# Changing a minibinder against peptidyl-prolyl cis-trans isomerase C

Target, peptidyl-prolyl cis-trans isomerase C: MTSVNASHILVKTEKEALDILHQIVAKEITFEDAARKYSFCPSKRQGGSLGNFGKGMMVQEFEEACFSDKNKVGDVVGPIKTQFGFHLIKINSRN

Starting minibinder, 86 residues: DEEEEGRFRLVRRRFYDEDTGEEISIEIMIDLEEMPAMFMFRRRGRWRAMMASNASAILEALRKSRVLRRRTFERLKRIIEEILRQ

Predicted starting complex, target first:
Amino acid sequence: MTSVNASHILVKTEKEALDILHQIVAKEITFEDAARKYSFCPSKRQGGSLGNFGKGMMVQEFEEACFSDKNKVGDVVGPIKTQFGFHLIKINSRN
Amino acid sequence: DEEEEGRFRLVRRRFYDEDTGEEISIEIMIDLEEMPAMFMFRRRGRWRAMMASNASAILEALRKSRVLRRRTFERLKRIIEEILRQ
């Protein structure tokens, strides 16, 4: 596994991330619309899309979540804490 | 363009690559306190993102990826260095 395509939602608190995750799991909002509405990352304009990336391009906690065999394509992973805040991550594809 | 989001500064720049005639858009989120940075750029309608503990790591990853031609990379490097001094 050498690359991942993923999207994310970045928020400031774990509570915000959990509230958003609940809405996504309940299908009250799509992941992409939640990114547009709630994320403070510039990727929000692209529905949270980060494109393709390999190892060494993201901070450790984010990379571990994306490259772990325990997380399946299509899953929403998180909240994952990084120095930026709290992330929800959708794994779109893997190579 | 610059915005602040808590302790983060969001910086947006656009420039034309004189060699290719393409517009390159850059969006950077910088932690004003710790120097971690998230970097996104758009070329030919595609976004790429990097998140690193510092801007030097972003620049090195971008250099190694060879996504940009050397002249374009050097121009981007100067822009990023200028942003970080603000």

The target site spanned helical residues (including P42, S43, R45, Q46 and F62), strand residues (H8, L10, L50 to F53, H87) and loops (including K12, F40, C41, M57 to V59, Q83 and F84). All structures and effects here were computed, and none was confirmed by experiment.

Each variant was compared with its parent, the best design up to that point. The first parent could not be placed reliably on the target.

## 1. E5S/F8Y/M51V

E5S/F8Y/M51V, in binder strands 1, 2 and 5, gave a poorer predicted binder and was dropped. Neither parent nor variant had a dependable pose, so contacts could not explain the difference.

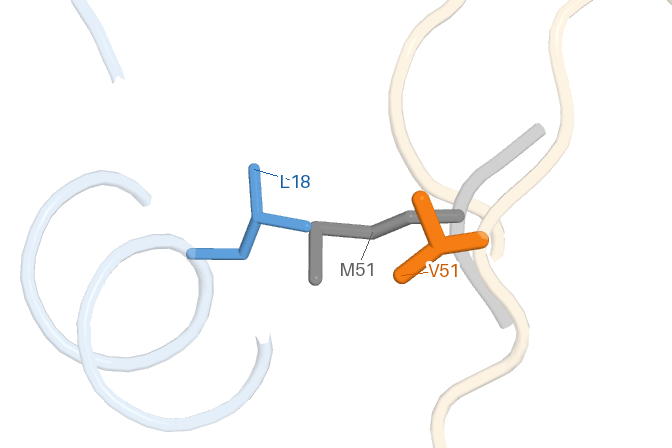
M51V near target L18, with the old binder laid onto the new pose; in close-ups the old side chain is gray, the new one orange and target residues blue. These views use one predicted model apiece and draw its polar contacts as dashes; the text counts only contacts that most of the models share.

## 2. F8W

F8W left predicted binding about the same and was not kept. The larger ring on strand 2 did not settle where the binder sat.

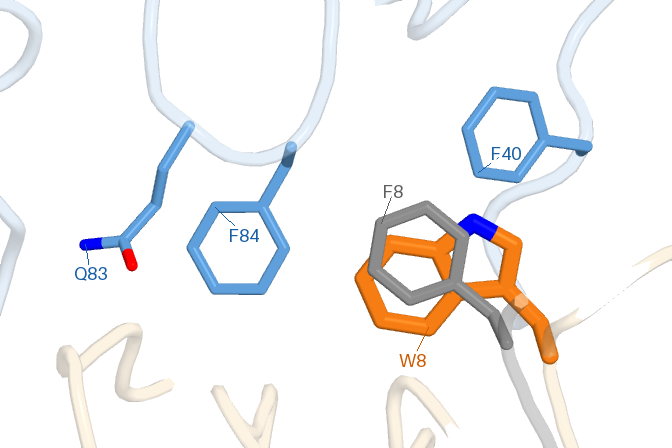
F8W with target F40, Q83 and F84.

## 3. L10V/M38T/S65W

L10V/M38T/S65W was predicted to destabilize the complex and was discarded. It put shorter, β-branched residues in strands 2 and 4 and a bulky ring in helix 1, but the pose remained too uncertain to assign a cause.

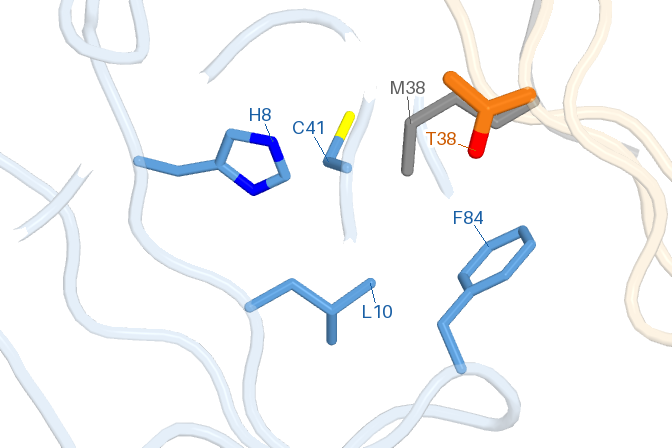
M38T with target H8, L10, C41 and F84.

## 4. M51E

With M51E, the design was expected to be a weaker binder, so the parent stayed. A carboxylate replaced a nonpolar side chain on strand 5, again without a trustworthy pose to interpret.

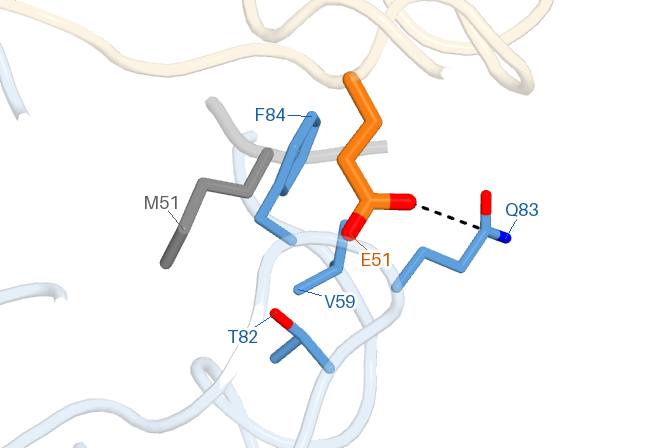
M51E with target V59, T82, Q83 and F84, the old binder laid onto the new pose.

## 5. R7K

R7K produced a far better predicted binder, which became the parent. The binder now had a credible pose, yet K7, in a loop, only grazed target Q83. That contact hardly accounted for so large an effect from a change that preserved the charge.

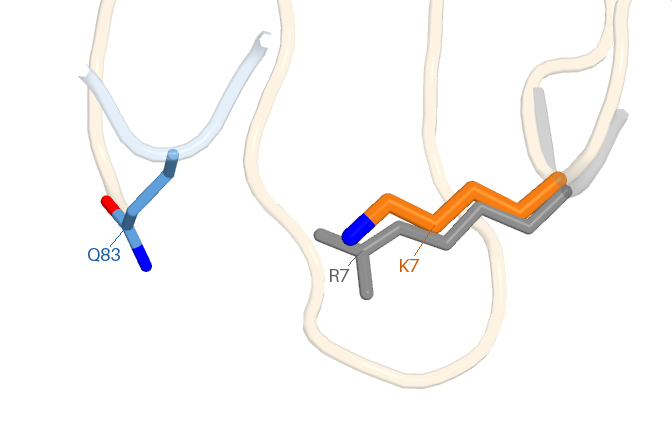
R7K with target Q83.

## 6. M50R

M50R was predicted to destabilize the complex severely and was rejected. M50, on strand 5, had rested against target M57; with arginine, the pose became unreliable. A charged group was probably a poor partner for that nonpolar side chain.

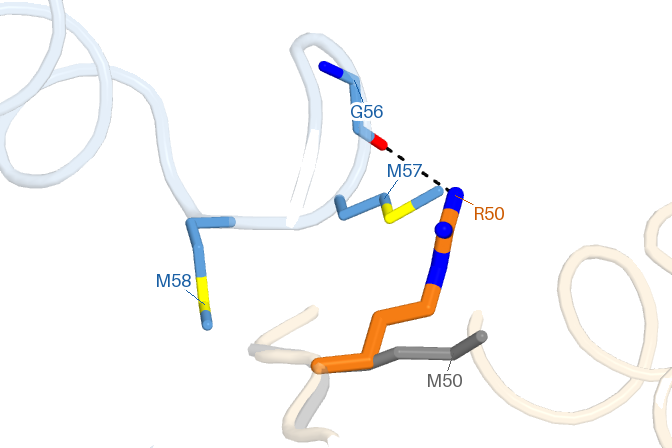
M50R with target G56, M57 and M58.

## 7. S53T

The S53T variant was expected to be a much weaker binder and was set aside. The loop serine had hydrogen-bonded to target Q83, whereas threonine only brushed it. The added methyl may have displaced the hydroxyl or strained the loop, though the lost bond alone seemed a thin explanation.

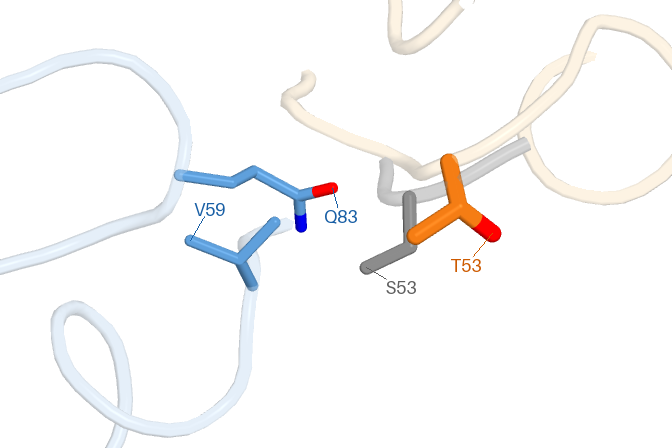
S53T with target V59 and Q83.

## 8. M38Y

M38Y made a far poorer predicted binder and went no further. From strand 4, M38 had nestled against target H8, C41 and F84. Tyrosine left the pose undefined, suggesting that a rigid ring could not fit where the flexible methionine had.

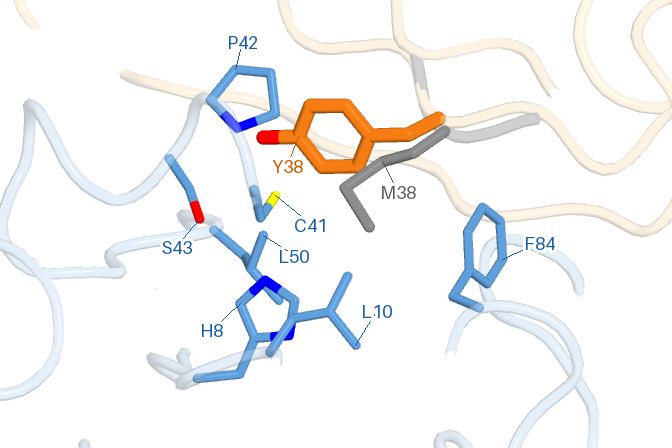
M38Y with target H8, L10, C41, P42, S43, L50 and F84.

## 9. F8W/A52G/S56Y

Together, F8W/A52G/S56Y were predicted to stabilize the complex, and all three were carried forward. W8 lay against target F40 and F84, as F8 had. G52, on strand 5, skimmed target V59 and F84 just as alanine did, and position 56, in helix 1, still made no lasting contact.

Elsewhere, binder M40 gained packing against target C41, while binder S53 lost its hydrogen bond to Q83, which was evidently dispensable here. No single change could take the credit, since F8W had been tried alone only before there was a reliable pose.

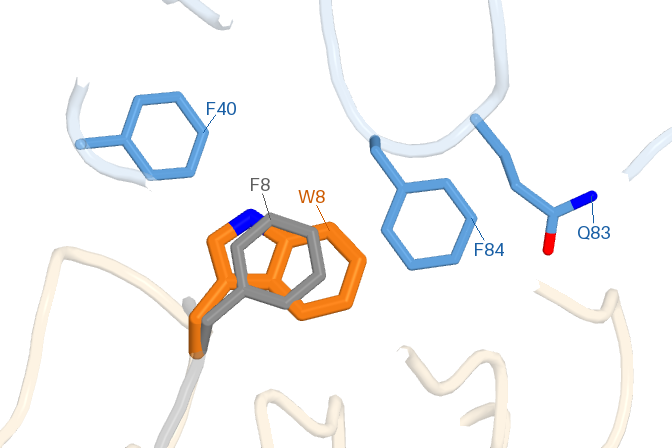
F8W with target F40, Q83 and F84.

## 10. M51V

M51V was expected to weaken binding greatly and was not retained. In the parent, M51 formed backbone hydrogen bonds with target M57 and V59 and set its side chain among M58, V59, F62, F84 and H87. With valine the binder could no longer be placed, plausibly because the short branch could not reach into this largely hydrophobic pocket.

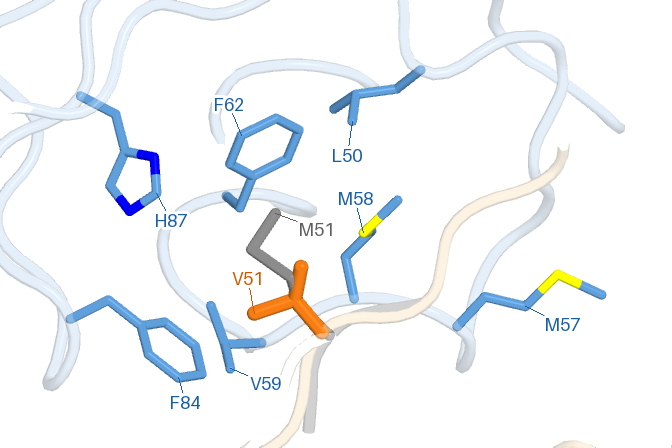
M51V with target L50, M57, M58, V59, F62, F84 and H87.

## 11. L10Y/R12S/E27N

L10Y/R12S/E27N had little effect on predicted stability, and the parent stood. On strand 2, Y10 kept leucine's contact with target P42 and added a hydrogen bond to the backbone of target F40, while S12 removed a positive charge close to target R45.

On strand 3, however, N27 gave up glutamate's salt bridge to R45 and most of its contact with P42. Binder E5 also lost its hold on target K12 and F40. Gains and losses may have cancelled.

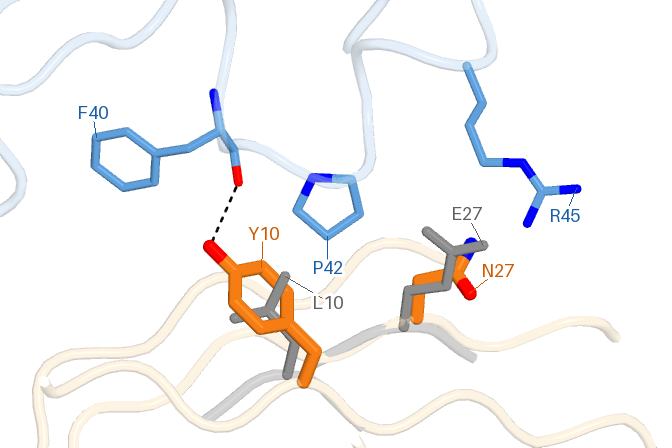
L10Y and E27N with target F40, P42 and R45.

## 12. G6Y/A49M/M51Q

G6Y/A49M/M51Q yielded a much poorer predicted binder and was abandoned. Loop residue G6 had lightly touched target K12, A49 on strand 5 had paired its backbone with target L50 and leaned on that residue, and M51 had filled its pocket. The variant had no dependable pose. Burying a polar amide at 51 or crowding position 49 could each have been responsible.

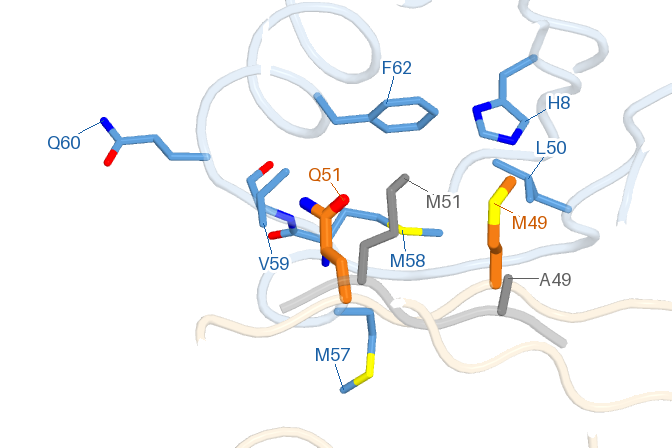
M51Q and A49M with target H8, L50, M57, M58, V59, Q60 and F62, the variant laid onto the earlier design's pose.

## 13. M51I

A large predicted destabilization followed from M51I, which was rejected. The pose that had held M51 against target M58, V59, F62, F84 and H87 was again lost. Isoleucine is hydrophobic and similar in volume, so the pocket seemed to need methionine's long, unbranched shape as well as its nonpolar character.

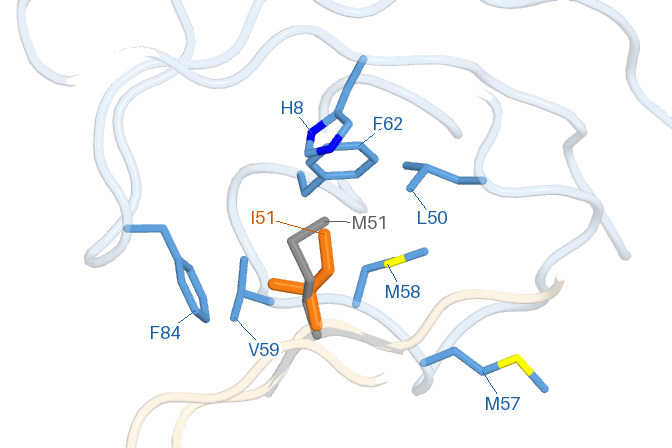
M51I with target H8, L50, M57, M58, V59, F62 and F84.

## 14. A49Y

A49Y was expected to be a far weaker binder and was dropped. Tyrosine still touched target L50 and reached S43, hydrogen-bonding to its backbone, but alanine's backbone pairing with L50 disappeared. Binder M38 also lost target H8, and binder M40 lost C41 and P42. The ring probably wedged strands 4 and 5 away from the surface.

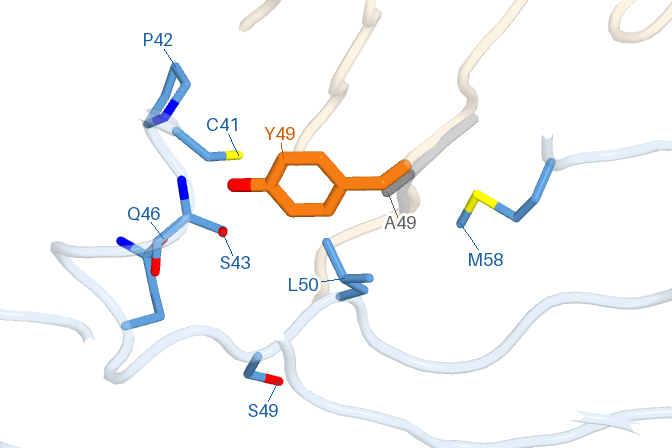
A49Y with target C41, P42, S43, Q46, S49, L50 and M58.

## 15. P36V

P36V was a much poorer predicted binder and was not adopted. Valine, on strand 4, met target Q83 and F84 just as proline had. The losses lay elsewhere: binder L10, M38 and M40 parted from target P42, H8 and C41, respectively. Proline's constrained backbone may have kept the sheet in position.

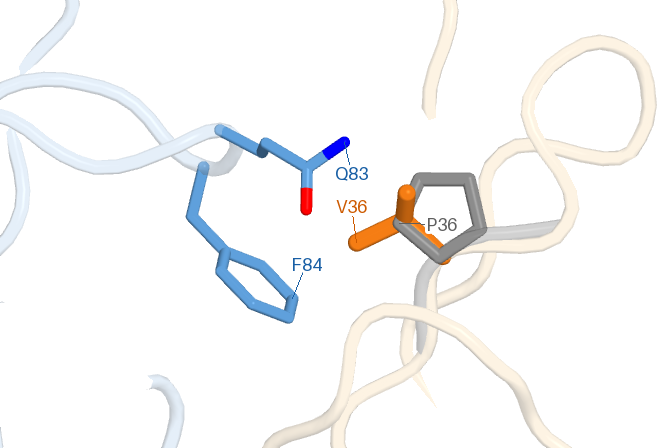
P36V with target Q83 and F84.

## 16. R48K

Predicted binding was essentially unchanged by R48K, so arginine stayed. On strand 5, R48 had only glanced off target L50 and N52, and lysine off N52 alone, as might be expected of a peripheral position. Neighboring binder W47 gained contacts with target S49 and L50, without a net benefit.

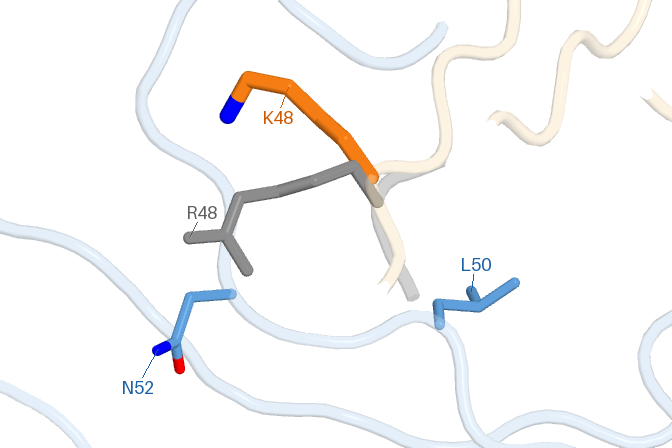
R48K with target L50 and N52.

## 17. W47D

W47D was predicted to stabilize the complex greatly and was kept. The loop tryptophan had lain against target Q46; aspartate instead made a backbone-to-backbone hydrogen bond with target N52. Binder M40 gained contact with target L50, and binder R42 now met Q46 and hydrogen-bonded to it.

Because the new bond at 47 used the main chain, the gain need not have come from the charge. Removing the indole may have let the loop extend the strand pairing and opened Q46 to R42.

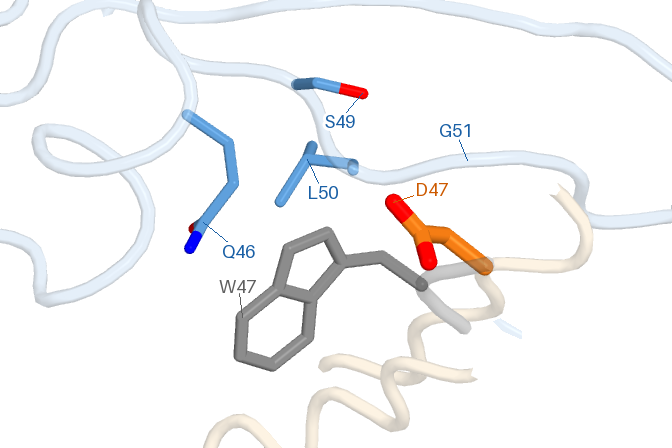
W47D with target Q46, S49, L50 and G51.

## The resulting design

The best design carried R7K/F8W/W47D/A52G/S56Y. It was a far better predicted binder than the start, with a confidently modelled interface.

Its sequence: DEEEEGKWRLVRRRFYDEDTGEEISIEIMIDLEEMPAMFMFRRRGRDRAMMGSNAYAILEALRKSRVLRRRTFERLKRIIEEILRQ

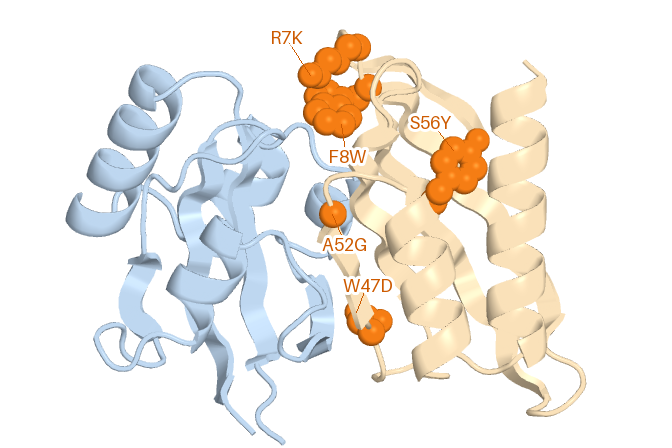
The whole final complex, with the target pale blue, the binder pale orange and side chains that differ from the start as orange spheres.

## What the target wants

The predictions favored backbone pairing along the binder's edge: D47 with target N52, A49 with L50, and M51 with M57 and V59. They favored a small residue at 49, aspartate over tryptophan at 47, and a long, unbranched, nonpolar side chain at 51 for the pocket around target F62.

Around this edge, the modelled interface was largely hydrophobic. Binder M50 covered target M57, M38 and M40 flanked C41, L10 and M29 met P42, W8 lay against F40 and F84, and P36 against Q83 and F84. Polar contacts joined binder E5, E27 and R42 to target K12, R45 and Q46, respectively, though none was tested alone. Lysine at 7 was strongly preferred to arginine, for reasons the contacts did not reveal.

The predictions argued against branched or polar residues at 51, arginine at 50, tyrosine at 38 or 49, valine at 36 and threonine at 53. New side-chain contacts were not favored when they came at the cost of backbone pairing and neighboring packing.